Mutating a three-helix minibinder against ribosomal protein bL12

An isoleucine set among lysines and a glutamine was the most distinctive residue of this site on the large ribosomal subunit protein bL12, a greasy spot in charged and polar surroundings. The binder had 63 residues. All structures and outcomes here came from computation, and none was checked at the bench.

Target: MTIDEIIEAIEKLTVSELAELVKKLEDKFGVTAAAPVAVAAAPVAGAAAGAAQEEKTEFDVVLKSFGQNKIQVIKVVREITGLGLKEAKDLVEKAGSPDAVIKSGVSKEEAEEIKKKLEEAGAEVELK

Starting binder: SYLRRLRMKVFIRALKRIMASLSKEDEEERDFIAEMVQKISDRYDDDDEIMELLLEVLDIYNQ

Computed backbone of the complex, before any changes:
């Protein structure tokens, strides 16, 4: 049974059947109904209303392809850009276009770090 | 439909709880859930609420 077949089955279950499935899965893995949400408190950004002073080096990180794992790329883009989901998704979907600029006006070292993170998520990236 | 998406959200929340309970030694189970997250995201990429839930699962997976 493939994952696609499992997803299709989930989509067809009644609410009662789904609730029973969820309970059985949680029991199998030892999950309690009161499991605390481990909200990793995103580090409380101190008041980082820091002026994002532009640096003199100019590299643009351009997304050429999101590869095989689009959602992982969206995740990384959100982390890098601070965009909301909708904006990050729209940006990732432009992959291959000259408009798909993840970040611009950054140092070579920062651009390479961003490129590495995106490539680890499966993306293809160009520095300009 | 609304009901299909509601059922998927219930399922994804369960996946999140399961992923949080797994240790890093449970590589096969963690990787299977991550692949399921990817496949669900391909089907529901237009639903922001579903996508947010999927990203939460990946946050746990990538830790």
């Amino acid at each position: 049974m493939t994952i696609d077949e499992i997803i299709e089955a989930i989509e067809k279950l009644t609410v009662s059947e789904l609730a029973e499935l969820v309970k059985k899965l949680e029991d199998k893995f030892g999950v309690t109904a009161a499991a605390p949400v481990a909200v990793a408190a995103a580090p409380v950004a101190g008041a980082a209303a820091g002026a994002a002073q532009e640096e003199k080096t100019e590299f643009d990180v351009v997304l050429k392809s999101f590869g095989q794992n689009k959602i992982q790329v969206i995740k990384v883009v959100r982390e890098i850009t601070g965009l909301g989901l909708k904006e990050a998704k729209d940006l990732v979907e432009k992959a291959g276009s000259p408009d798909a600029v993840i970040k611009s006006g950054v140092s070579k070292e920062e651009a390479e770090e961003i490129k590495k993170k995106l490539e680890e998520a499966g993306a293809e990236v160009e520095l300009k | 439909s609304y009901l299909r998406r509601l059922r998927m959200k219930v399922f994804i929340r369960a996946l999140k709880r399961i992923m949080a309970s797994l240790s890093k030694e449970d590589e096969e189970e963690r990787d299977f859930i991550a692949e399921m997250v990817q496949k669900i995201s391909d089907r529901y990429d237009d639903d922001d609420e579903i996508m947010e839930l999927l990203l939460e699962v990946l946050d746990i997976y990538n830790q």

That isoleucine was the target's I71, which lay against the binder's second and third helices. The binder's first two helices also covered a hydrophobic stretch running from target I3 to F29. Each mutant was compared with the parent, meaning the best design up to that point. Mutation positions always refer to the binder.

With R to M at position 7, binding was predicted to stay about flat. In the first helix, R7 had hydrogen bonded to the backbone of target E11 and L13 and rested on L18. Methionine gave up those bonds but lay against L13, T14, V15 and L18, so extra packing may have offset the loss. The parent stayed.

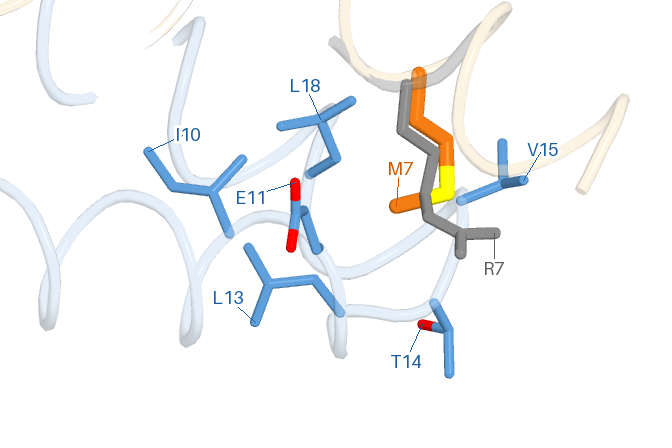
R to M at position 7 near target E11, L13 and L18, with the old side chain gray, the new one orange and target residues blue. Each close-up shows one of several predicted models, with close polar atoms joined by dashes; the text counts only contacts that most of the models share.

When N to D at position 62 was applied, modelled binding strengthened. This residue at the end of the third helix kept its hydrogen bond to target Q72 and added packing and a salt bridge with K75. Aspartate is nearly the same shape as asparagine, so the charge was the likely benefit. This mutant became the parent.

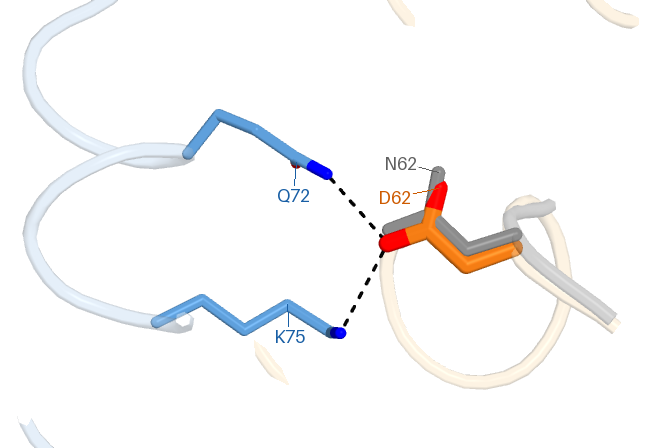
N to D at position 62, with target Q72 and K75.

For K to R at position 39 plus L to F at position 55, the prediction was much weaker binding. R39, in the second helix, stayed on target I3 and added a salt bridge to D4. F55, in the third, extended leucine's contacts with target I71, K75 and R78 to I74 and L85. However, binder D45 lost its backbone hydrogen bond to target K89, and binder E52 came off L85. The pair was dropped.

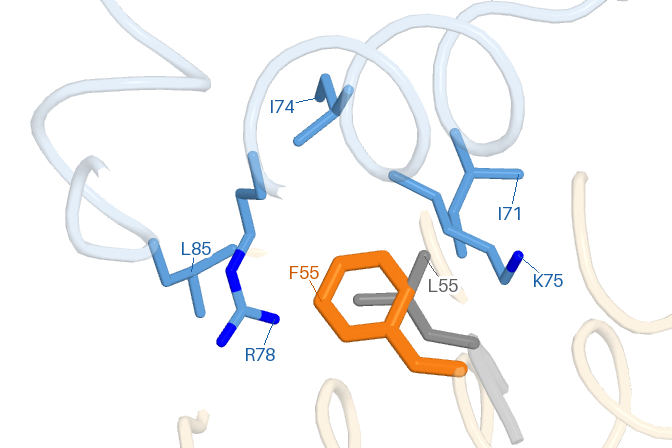
L to F at position 55, with target I71, I74, K75, R78 and L85.

Predicted binding after K to R at position 39 alone was far worse than the parent's. The salt bridge to target D4 formed again, but the pose shifted. Binder Q38 left target Q68 and N69 for G84 and L85, while binder S41 left I71 to hydrogen bond with R78. The new bridge apparently could not pay for that rearrangement.

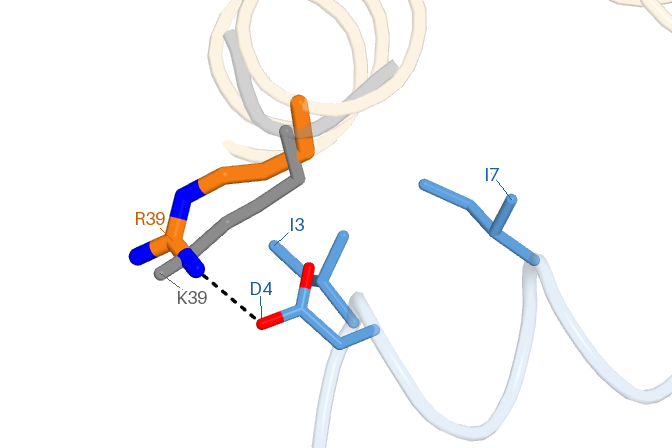
K to R at position 39, with target I3, D4 and I7.

With only L to F at position 55, binding was expected to go down. The ring again reached target I74 and L85, and again the binder lost the D45 backbone bond to K89 and the E52 contact with L85. In this parent, the added bulk seemed to cost its neighbours more than it contributed.

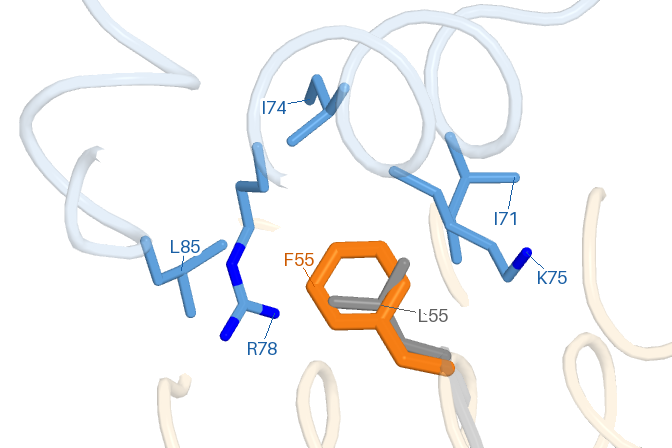
L to F at position 55 beside target I71, I74 and L85.

When R to K at position 7 and R to V at position 43 were combined, computed binding weakened. K7 preserved the bonds to the target backbone. V43, at the end of the second helix, made no lasting contact, whereas arginine had lain on target I7 and paired with E8 and E11. Binder D45 also lost its bridge to target K70. Position 43 was the likelier culprit, though it was not tested alone.

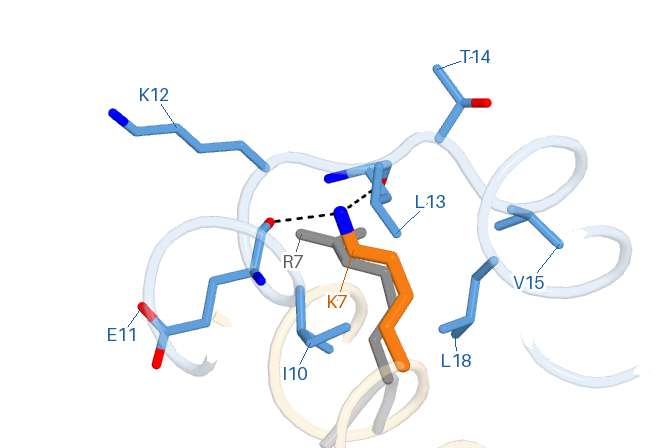
R to K at position 7, with target E11, L13, V15 and L18.

The call for R to Q at position 7 with S to L at position 41 was a large drop in predicted binding. The complex could not be placed reliably, leaving no new contacts to interpret. S41 had sat against target I71, where leucine might have been too bulky, but the loss of R7 could also have contributed.

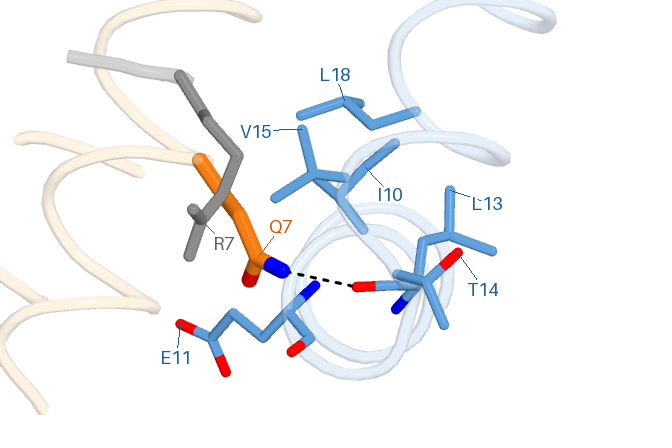
R to Q at position 7, with target E11, L13 and L18.

Modelled binding after A to L at position 14 and D to N at position 62 was worse than the parent's. In the first helix, L14 kept alanine's contact with target V22 and reached L25, but binder I18 came off L25 and binder L22 came off F29, suggesting crowding. N62 also surrendered the helpful bridge to target K75, so the leucine's share was unclear.

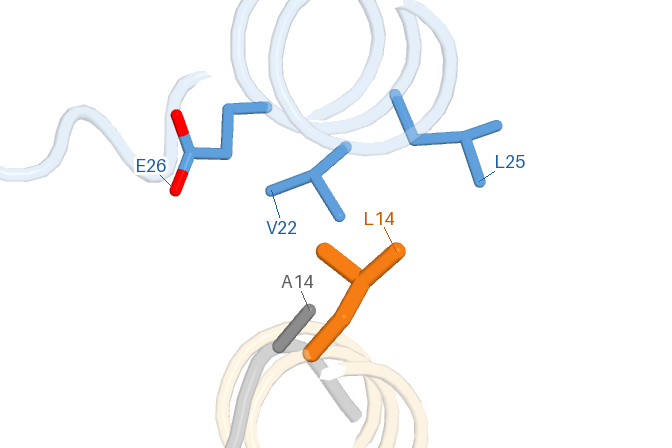
A to L at position 14, with target V22, L25 and E26.

With K to R at position 39 and S to G at position 41, predicted binding went up, and both were carried forward. R39 stayed on target I3 and now hydrogen bonded to the Q68 backbone. G41 only grazed target I71, while binder Q38 traded its bond to Q68 for bonds to the backbone of I71 and Q72. Arginine alone had done badly in the same parent, so glycine made the difference, perhaps by letting the second helix settle differently against I71.

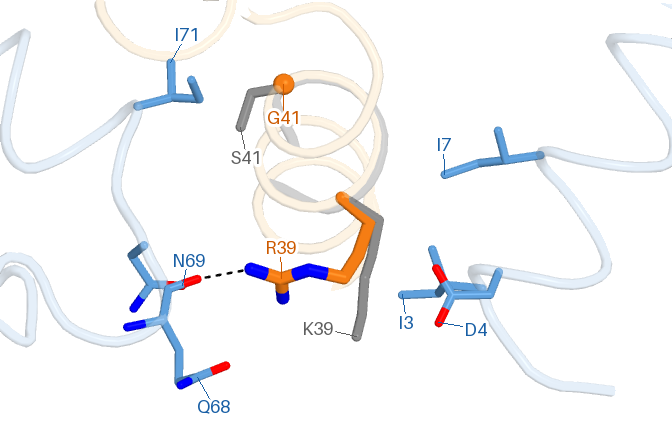
K to R at position 39 and S to G at position 41, with target I3, Q68 and I71.

When E to Q at position 52 and D to Y at position 62 were applied, binding weakened sharply in the prediction. Q52 touched target I71 in place of glutamate's salt bridge to R78 and contact with L85. Y62 left Q72 and K75 for target K86 and D90. Both mutations removed a third-helix acid from a basic partner, a plausible reason for the drop.

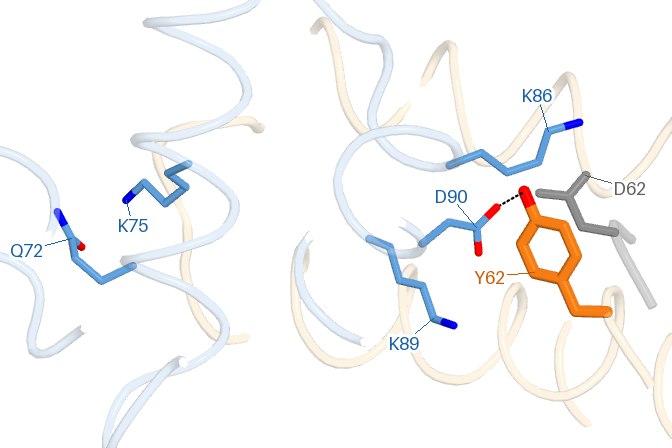
D to Y at position 62, with target Q72, K75, K86 and D90.

For R to K at position 17, the computed verdict was little change. Lysine kept this first-helix salt bridge to target E26 and lost only a contact with V31, suggesting that either positive side chain could serve. The parent kept its arginine.

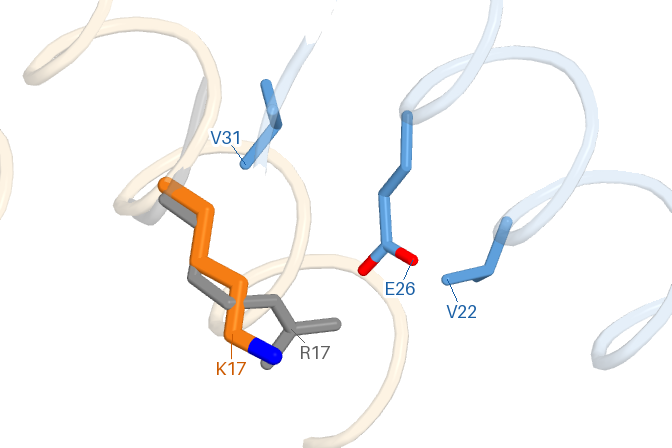
R to K at position 17, with target V22, E26 and V31.

Predicted binding after A to S at position 14 and E to L at position 29 was on par with the parent's. S14 stayed on target V22 and added a hydrogen bond to E26. Binder L29, in the second helix, settled on target F29, which glutamate had only brushed, but binder L22 lost that same ring. This looked like an exchange of contacts, and neither mutation was kept.

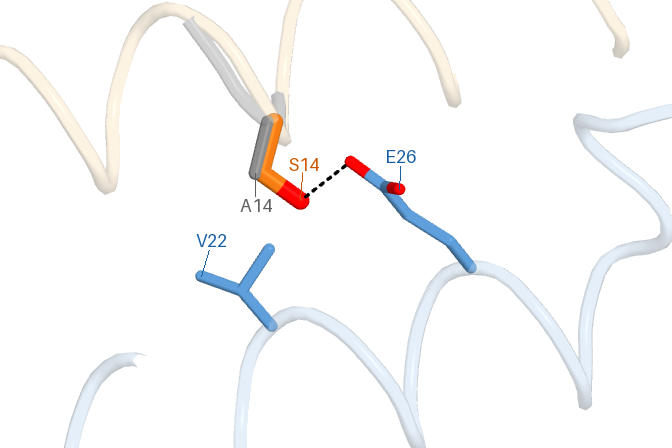
A to S at position 14, with target V22 and E26.

With F to L at position 11 and I to W at position 18, binding was predicted to fall. The smaller L11 held target I10 but no longer reached L18. The bulkier W18 held target F29 but lost L25, and binder L22 and M36 lost their contacts with F29 and I3. Both first-helix replacements were hydrophobic, so poorer shape matching was the likely problem.

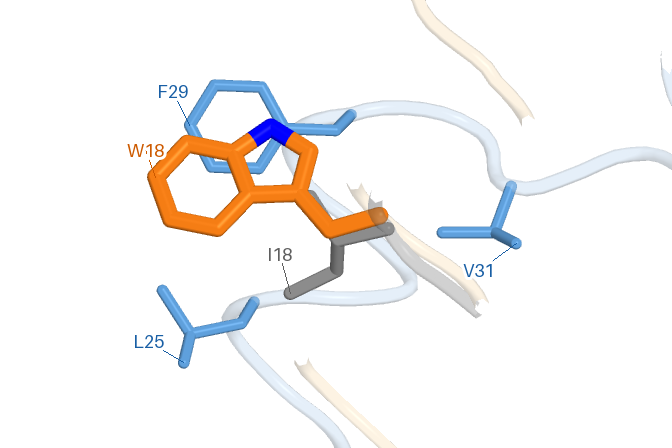
I to W at position 18, with target L25, F29 and V31.

When L to F at position 58 was applied, modelled binding weakened greatly. The third-helix ring touched the same target residues as leucine had, I71, Q72 and K75. Yet binder Q38 lost both backbone bonds to I71 and Q72, and binder D62 ended up near the like-charged target E79. The extra volume probably pushed the surrounding contacts out of place.

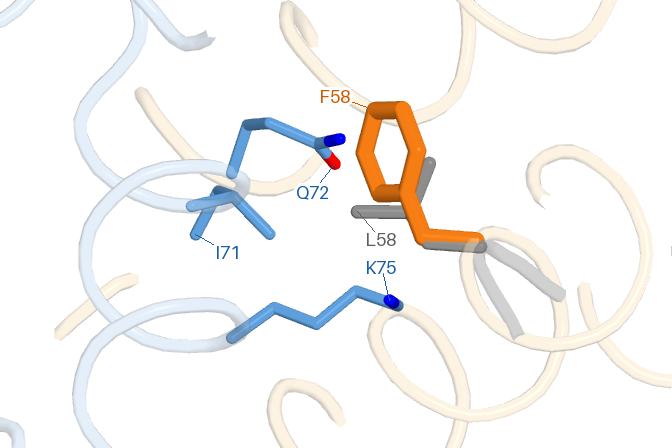
L to F at position 58, with target I71, Q72 and K75.

The prediction for M to I at position 36 with M to L at position 51 was far weaker binding, without a trustworthy pose. M36 had rested on target I3, and M51 on I71 and L85. Branched side chains may have fitted less well than flexible methionines, but there were no contacts to show which mutation mattered.

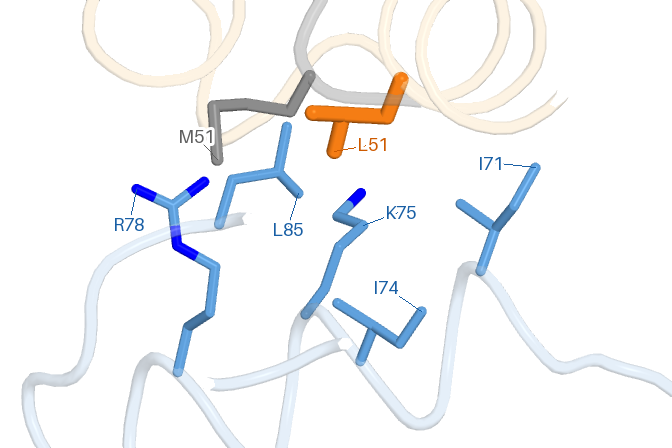
M to L at position 51, with target I71 and L85.

Computed binding after R to K at position 39 and D to N at position 62 was far below the parent's. K39 paired with target D4 instead of bonding to the Q68 backbone, N62 lost the K75 bridge, and binder Q38 lost its bond to Q72. Glycine at position 41 was still present, so it evidently could not sustain the gains by itself.

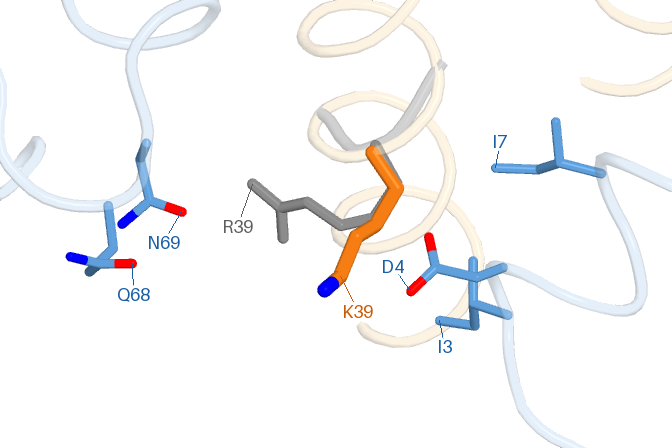
R to K at position 39, with target I3, D4 and Q68.

With E to Y at position 27 and L to F at position 55, predicted binding rose, and this mutant became the parent. Position 27, in the second helix, had no stable target contact before or after. F55 spread from target I71 and K75 onto I74, R78 and L85, with the same losses at binder D45 and E52 as earlier. The contacts did not explain why the outcome differed this time; Y27, the R39 and G41 background, or both could have been responsible.

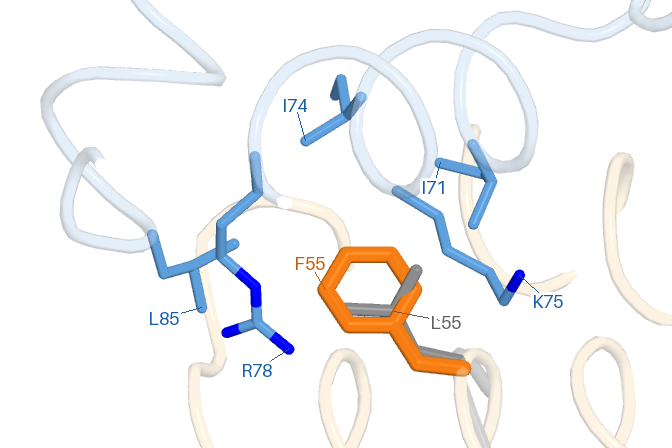
L to F at position 55 among target I71, I74, K75, R78 and L85.

When Y to K at position 44 was applied, expected binding weakened sharply. The tyrosine, in the loop between the second and third helices, had hydrogen bonded to target E11. Lysine did not pair with that acid and only skimmed R78. Binder M8, M36 and Q38 also lost contacts, suggesting that tyrosine had helped hold the wider arrangement. The mutation was discarded.

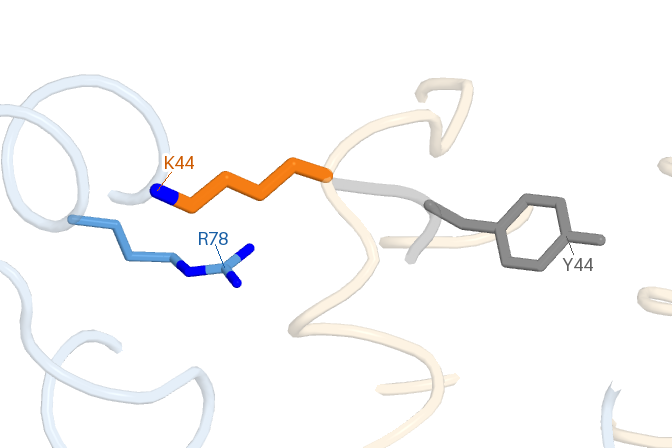
Y to K at position 44 near target R78, with the old binder overlaid on the new pose.

The best design overall carried Y27, R39, G41, F55 and D62. It was predicted to bind far better than the starting binder, with a confidently modelled interface.

Final binder: SYLRRLRMKVFIRALKRIMASLSKEDYEERDFIAEMVQRIGDRYDDDDEIMELLFEVLDIYDQ

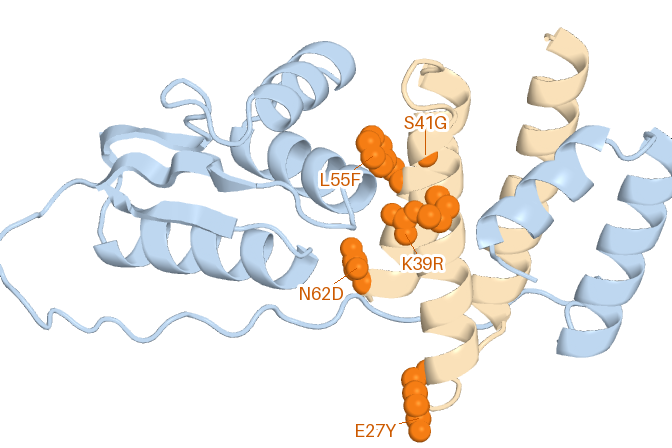
The final complex, with the target pale blue, the binder pale orange and side chains that differ from the start as orange spheres.

Overall, the predictions favored well-fitted hydrophobic side chains on two target patches. Binder F11, I18 and M36 served the stretch from target I3 to F29, while M51, F55 and L58 surrounded target I71. Phenylalanine at position 55 was favored only alongside Y27, R39 and G41, and arginine at position 39 only with G41. Around those patches, the favored binder had acids at positions 52 and 62 facing target R78 and K75, positive residues at 17 and 43 facing target acids, Q38 and R39 bonding to the target backbone, and Y44 bonding to E11. Position 7 tolerated methionine, and position 17 lysine. The things to avoid were a ring at position 58, lysine at 44 and losing the acid at 62, and, less certainly because they came in pairs, extra bulk at 14, 18 or 41 and replacing the methionines at 36 and 51.